Designing a minibinder against bacterial inosose dehydratase

The target was a bacterial inosose dehydratase, an enzyme of inositol breakdown, and the sequence used may cover only one domain. The site comprised one face of a helix, several neighbouring strands and nearby loops. Everything said here about structure and binding was drawn from computed predictions, and nothing was measured.

Target sequence: MRHDCARRRPPNTSTEQFEKDLPVLIAACRELADYAAQYGIVTSIENHGMHLQASERVRRLVLGVARPNFKTTIDVGNFVCVDEEPYFAVRDNLPFASFIHVKDFHRKPPAADPGEGWNRSSGGAWWRGAIAGHGDIDLPTIVRAIKASGYDGYLSLEFEGLEDPRLGCRIGLDNVKRYWREA

Starting binder, 70 residues: MTLFRVRLVIVRQLSPDEIEILTYDHDGDFPVAETLELIDEAARRRDEVEAASSSPSLPPPKAFVQLTLV

The predicted pose of the binder on its target:
């Protein structure tokens, strides 16, 4: 099963289109954040859907909204889909995080077409879901950075691999708990 | 007018050991009105869970609203 990310319709992820869309997104997210603030509710945006997936684009939205209760949900793996290195993307966005999804991917360079069951990044690299700890994302280092930042929210495991989901989630969760303990 | 497909995710803490994650997909304009209603519901649910708690030493329930361009 392919995980379809939300996309602008019609699709256009160019810098030019993002610059046009950013004020609309800021205004909408600011209105929601101001409304939610009356209840002490935090609102957030996730790095997802290609158009708003790169770490810098997310930061520009959060900083543009400029509200204490508007933050980001960081999916540590989704930066791979836009050819960002997860450690650096997480480090840069971590000051704005309210929720974190921990996910791992297997990765291959563009020339190493693995066949069925893999997805392409923006730059043509290959990725697919892995059991957390078995993939190519440096989760121990990322979890260490999360703990050192003082982040006190949830770490939510996401499993998108081909393995049995109960097995993938059990092994993955045990690994993430161990990384947190050892951090 | 810019058309988006947006995923709305609500995270609610039901108890100290349990959270609820609700996901909605929306096509069209950015779903401000729909999200305002979900914020109201999240606030009411948090208040109901807090009022029903028999363990006053437990941390209060939390509520979050996540927006995702899907």
């Amino acid at each position: 099963m392919r995980h379809d990310c939300a996309r602008r319709r019609p699709p256009n992820t160019s810098t030019e289109q993002f610059e046009k869309d950013l004020p609309v997104l800021i205004a909408a997210c600011r209105e929601l954040a101001d409304y939610a603030a009356q209840y002490g509710i935090v609102t957030s945006i996730e790095n997802h859907g290609m158009h708003l997936q790169a770490s810098e684009r997310v930061r520009r939205l959060v900083l543009g909204v400029a509200r204490p209760n508007f933050k980001t949900t960081i999916d540590v793996g989704n930066f791979v889909c836009v050819d960002e290195e997860p450690y650096f993307a997480v480090r840069d966005n971590l000051p704005f995080a309210s929720f974190i999804h921990v996910k791992d991917f297997h990765r291959k360079p563009p020339a190493a077409d693995p066949g069925e069951g893999w997805n392409r990044s923006s730059g043509g690299a290959w990725w697919r879901g892995a059991i957390a700890g078995h993939g190519d994302i440096d989760l121990p280092t990322i979890v260490r950075a999360i703990k050192a930042s003082g982040y006190d929210g949830y770490l939510s495991l996401e499993f998108e691999g081909l393995e049995d989901p109960r097995l993938g989630c059990r092994i993955g969760l045990d690994n993430v708990k161990r990384y947190w303990r050892e951090a | 007018m810019t058309l988006f497909r947006v995923r709305l995710v609500i995270v609610r803490q039901l108890s100290p050991d349990e959270i609820e994650i609700l996901t909605y997909d929306h096509d069209g304009d950015f779903p401000v009105a729909e999200t305002l209603e979900l914020i109201d519901e999240a606030a009411r649910r948090r208040d109901e869970v807090e009022a029903a708690s028999s363990s006053p030493s437990l941390p209060p329930p939390k509520a979050f609203v996540q927006l995702t361009l899907v």

At the start, the binder's first helix lay against the target helix bearing Leu32, Tyr35 and Tyr39, and its third strand paired with the target strand running from Val42 to Glu46. Each design was made from, and compared with, the best one so far, called the baseline.

Leu3Ala left the ranking about the same. In a binder loop, Leu3 had formed a backbone hydrogen bond with target Arg9, whereas alanine only grazed target Cys5. That bond seemed dispensable, and the substitution was not kept.

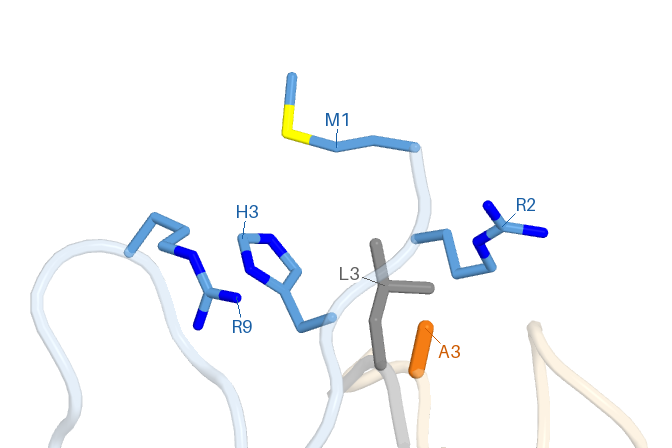
Leu3Ala near target Met1, Arg2, His3 and Arg9, with the old side chain gray, the new one orange and target residues blue. Throughout, dashed lines are the polar contacts of just the one model drawn; the text counts only contacts that most of the models share.

Ile39Ser/Arg46Ala/Leu67Met ranked worse. On the binder helix, Ile39 had rested against target Tyr35, Ala36 and Tyr39, and Arg46 had hydrogen-bonded to the Tyr39 backbone. Leu67, in the third strand, had touched target Leu32 and paired with Ser44 and Glu46. The variant could not be placed reliably, and no single substitution could be blamed.

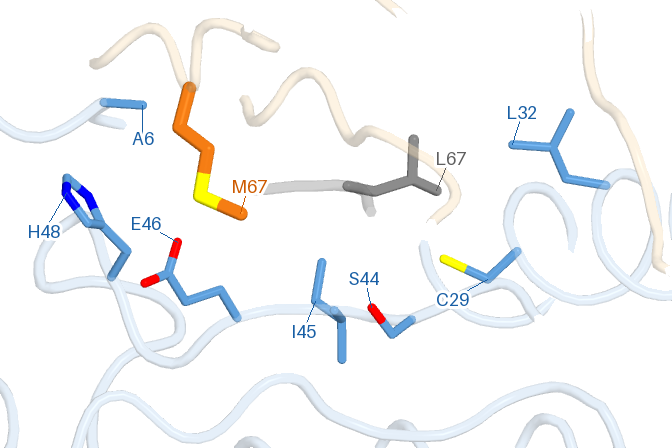
Leu67Met laid onto the earlier pose, near target Leu32, Ser44, Ile45 and Glu46.

Arg7Leu made little difference and was set aside. This arginine in the binder's first strand had only brushed target Asp4, and leucine found no lasting partner, so there was apparently little to lose in this pose.

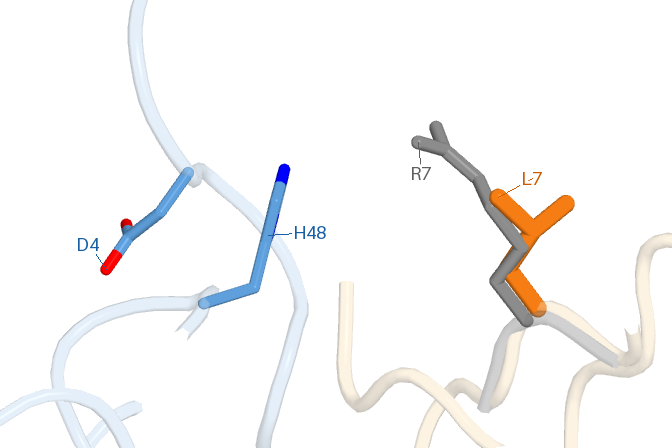
Arg7Leu with target Asp4 and His48.

With Arg5Asn, the modelled interaction got stronger. Arg5, in the binder's first strand, had contacted target Ala6 and the backbone of target Arg7, but it also sat near the positive charge of target Arg9. Asparagine met Arg9 only lightly, and relief of charge repulsion plausibly outweighed the lost contacts. Elsewhere, binder Met1 gained target Val24, binder Val32 lost Glu31 and Leu32, and binder Asp40 lost its hydrogen bond to Tyr39. This design became the baseline.

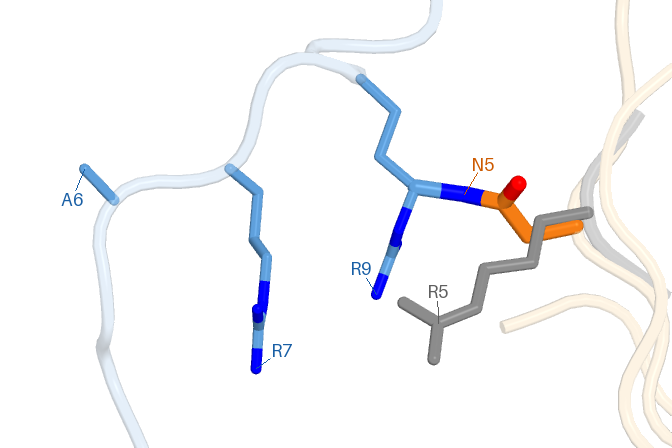
Arg5Asn with target Ala6, Arg7 and Arg9.

Val32Ser was expected to hurt. Valine on the binder helix had leaned on target Ala28, while serine held no consistent contact and the binder adopted a different pose. A small nonpolar contact here may have helped to position the helix.

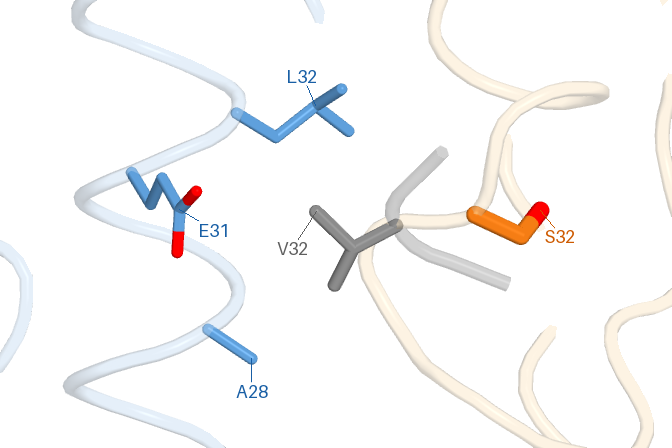
Val32Ser with target Ala28, Glu31 and Leu32.

Ile39Thr ranked far worse. In the baseline, this helix residue nestled among target Leu32, Tyr35 and Ala36, and with threonine no dependable complex emerged. The shorter, hydroxyl-bearing side chain probably filled that hydrophobic patch poorly.

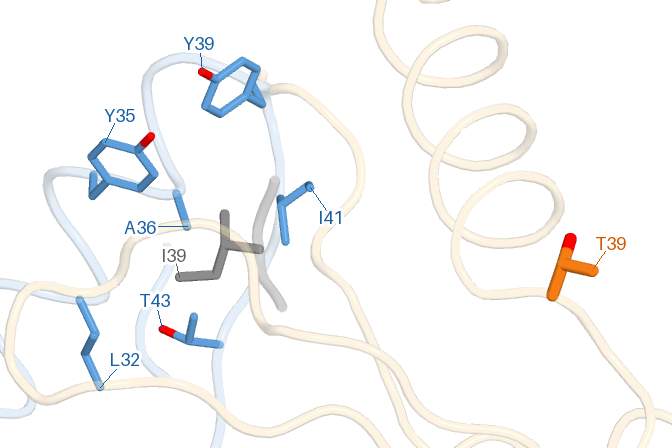
Ile39Thr laid onto the earlier pose, among target Leu32, Tyr35, Ala36 and Tyr39.

Ile39Asn made the modelled interaction far weaker. It put an amide where isoleucine had met the same three target residues, and the binder's placement became uncertain. Asparagine is close to isoleucine in size, so together with threonine it suggested a need for nonpolar character.

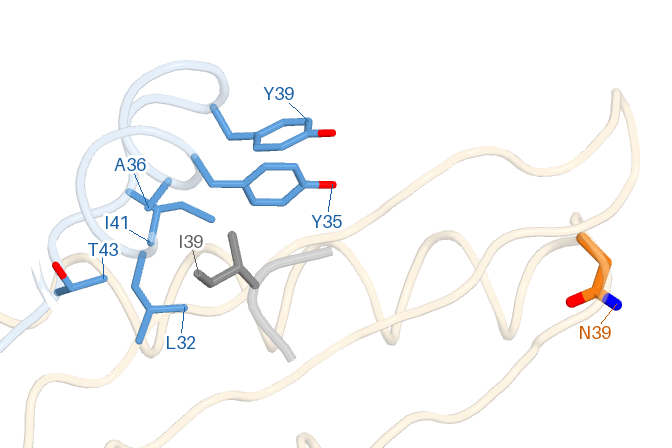
Ile39Asn laid onto the earlier pose, among target Leu32, Tyr35, Ala36 and Tyr39.

Leu69Glu ranked worse. At the end of the binder's third strand, leucine had lain against target Leu52 while its backbone bonded to His48 and Gly49. Glutamate gave no trustworthy pose. It could in principle make the same backbone bonds, so a charge beside Leu52 was the likelier problem.

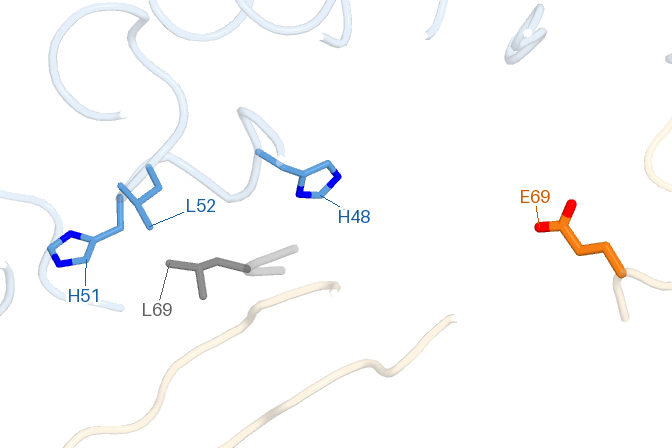
Leu69Glu overlaid on the earlier pose, with target His48, His51 and Leu52.

Phe30Tyr/Leu36Val/Ala42Arg was expected to hurt greatly. Phe30, in a binder loop, had covered target Leu25, Ala28 and Cys29. On the binder helix, Leu36 had met target Leu32 and Tyr35, and Ala42 had just reached Ile41. The prediction settled on no clear arrangement, and the effects of the added hydroxyl, the branched valine and the bulky charge could not be separated.

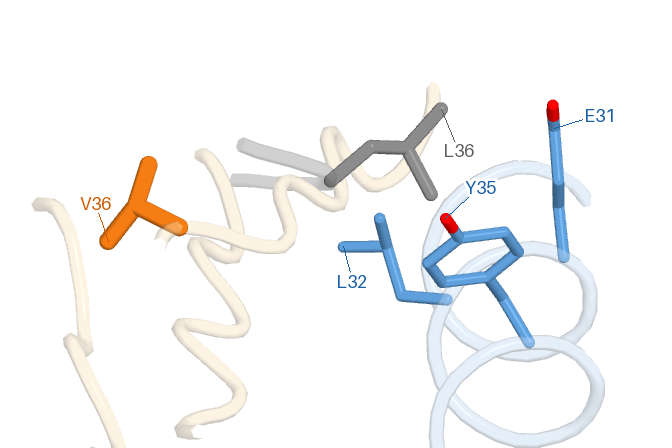
Leu36Val overlaid on the earlier pose, with target Glu31, Leu32 and Tyr35.

Ala42Met weakened the modelled interaction. Methionine made fuller contact with target Ile41 than alanine had, but the pose shifted, with binder Val32 regaining target Glu31 and binder Met1 losing Val24. The extra bulk may have nudged the helix out of a better position.

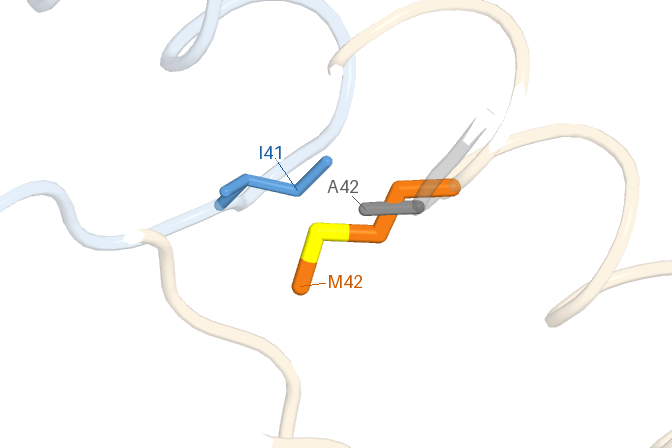
Ala42Met beside target Ile41.

Val11Leu/Gln13Phe/Phe30Tyr ranked worse. In the binder's first strand, Val11 had touched target Phe99 and Gln13 had hydrogen-bonded to Tyr154, which a phenylalanine side chain cannot do. Binder Phe30 had faced the target helix. The new pose was unreliable, and although Phe30Tyr had now appeared in two poorer designs, it was not tested alone.

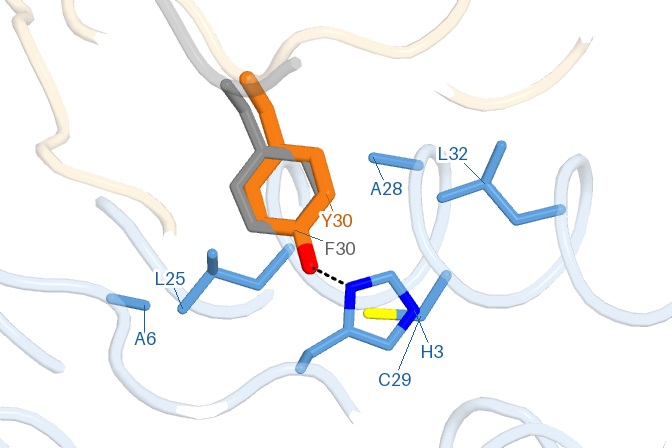
Phe30Tyr with target Leu25, Ala28, Cys29 and Leu32.

With Val65Ala, the modelled interaction got far weaker. Val65, in the binder's third strand, had made backbone hydrogen bonds with target Val42 and Ser44, and the variant could not be positioned with confidence. Alanine retains those backbone groups but is smaller and favors strands less, which may have undermined the pairing.

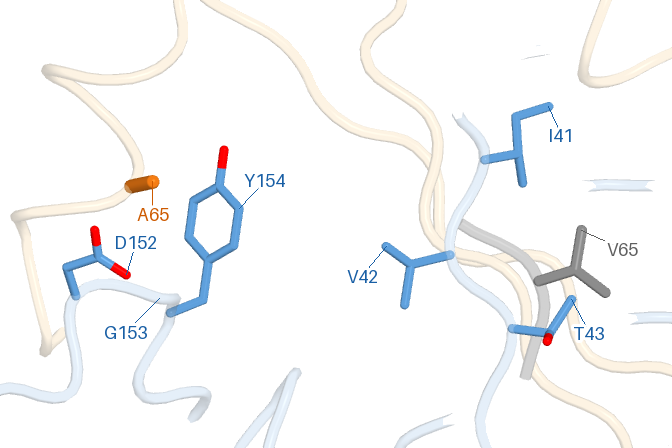
Val65Ala laid onto the earlier pose, near target Ile41, Val42, Thr43 and Tyr154.

Val32Leu/Ala43Leu/Val65Ser ranked far worse. It enlarged two binder helix residues that had contacted target Ala28 and Tyr39, respectively, and put serine in the paired strand. No credible pose resulted. Given the alanine result, losing Val65 might have been enough, though the other substitutions could have contributed.

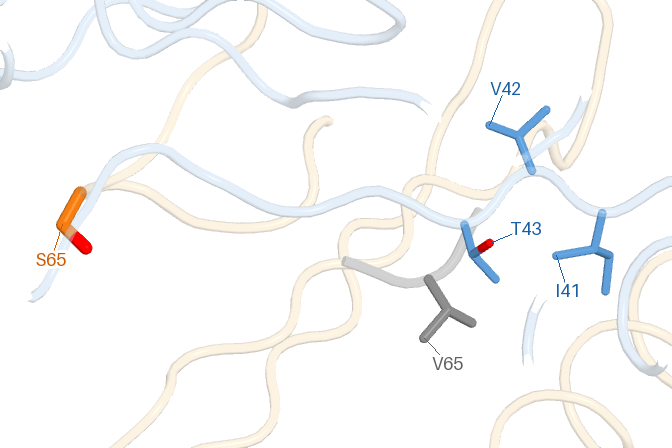
Val65Ser laid onto the earlier pose, near target Ile41, Val42 and Thr43.

Val11Ile/Leu36Ser/Ala43Lys ranked far better. Binder residue 11 moved from target Phe99 to Tyr154, Ser36 kept target Tyr35 but gave up Leu32, and Lys43 lay against Tyr39 as alanine had. In the shifted pose, binder Thr2 reached target Ala28, Phe4 reached Cys29, and Asp29 formed a salt bridge with target Arg7. Binder Met1 lost Val24, and the hydrogen bonds from binder Thr2 to Asp21 and Gln13 to Tyr154 disappeared. A smaller residue at 36, or lysine's long chain along the tyrosine ring, may have let the helix settle differently. All three substitutions entered the baseline.

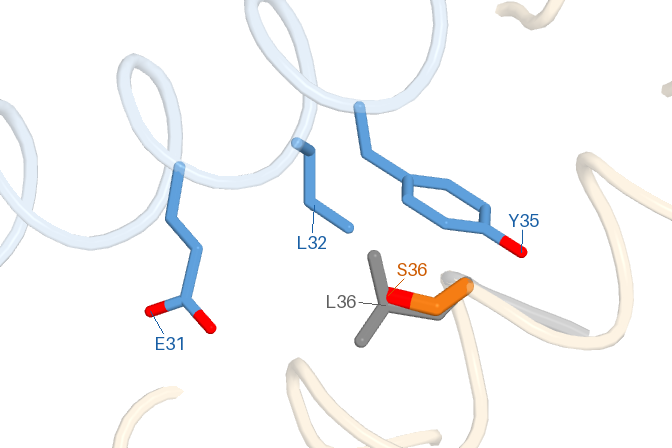
Leu36Ser with target Glu31, Leu32 and Tyr35.

Arg7Ile was expected to hurt severely. Binder Arg7 now lay just within reach of target His101 and Glu158, and isoleucine left the pose unresolved. Leucine had been tolerated in the starting design, so the positive charge may have mattered only once it was near Glu158, although isoleucine's different shape could also have been responsible.

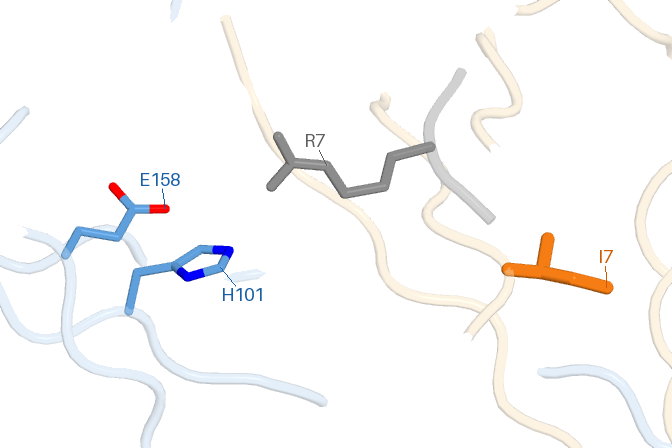
Arg7Ile overlaid on the earlier pose, with target His101 and Glu158.

Ile11Val strengthened the modelled interaction and was carried forward. The restored valine still touched target Tyr154, while binder Arg7 gained a salt bridge with Glu158 and binder Ile21 gained contact with Phe99. The smaller side chain perhaps let the sheet sit closer. This reversal also implied that the earlier large gain came from Leu36Ser, Ala43Lys or both.

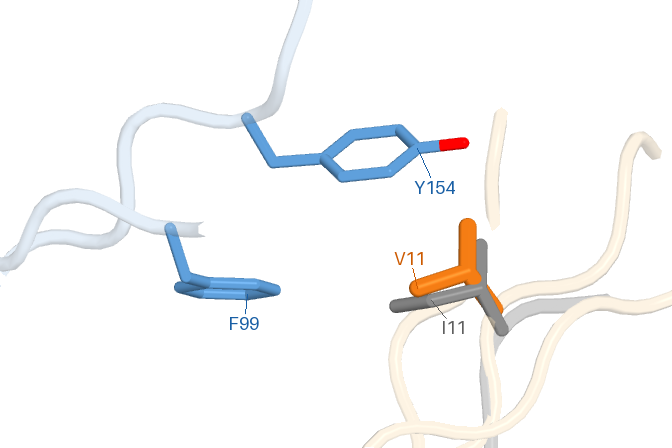
Ile11Val with target Phe99 and Tyr154.

Thr35Val ranked about level with the baseline and was not adopted. Either residue on the binder helix contacted target Leu32, suggesting that the hydroxyl mattered little. A new backbone hydrogen bond between binder Ala63 and target Val42 brought no evident benefit.

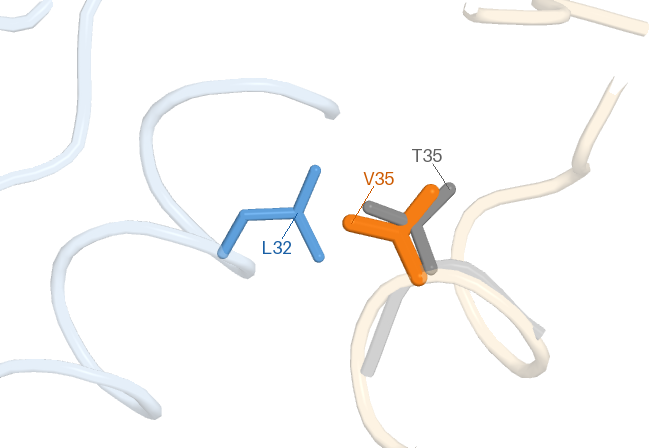
Thr35Val beside target Leu32.

The best design overall was the one produced by Ile11Val. It differed from the start by Arg5Asn/Leu36Ser/Ala43Lys, ranked far better than the start, and had a confidently predicted interface.

Final binder: MTLFNVRLVIVRQLSPDEIEILTYDHDGDFPVAETSELIDEAKRRRDEVEAASSSPSLPPPKAFVQLTLV

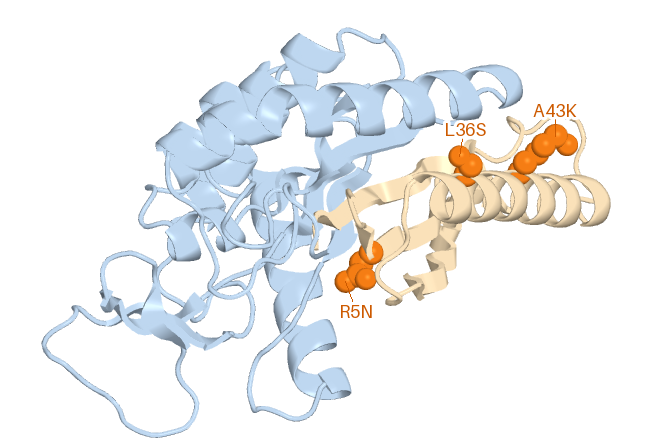
The final complex, with the target pale blue, the binder pale orange and the side chains that differ from the start as orange spheres.

Taken together, the predictions favored a binder that paired a strand with the target and covered its helix with nonpolar side chains. Binder Val65 and Leu67 carried the pairing with target Val42, Ser44 and Glu46, with valine strongly preferred to alanine at 65 and leucine to glutamate at 69. On the binder helix, the models favored hydrophobic Ile39 against target Leu32, Tyr35 and Ala36, valine at 32 and a small alanine at 42. Ser36 and Lys43 were supported only as a pair, and position 35 accepted threonine or valine. Binder Asp40 and Arg46 supplied hydrogen bonds around the target tyrosines, though neither was tested alone.

In the binder's first strand, the predictions favored a neutral residue at 5, arginine at 7 facing target Glu158, and valine over isoleucine at 11 beside target Tyr154. They argued against polar replacements at binder positions 32 and 39, a negative charge at 69, a positive charge near target Arg9, added bulk at 42 and a smaller side chain at 65.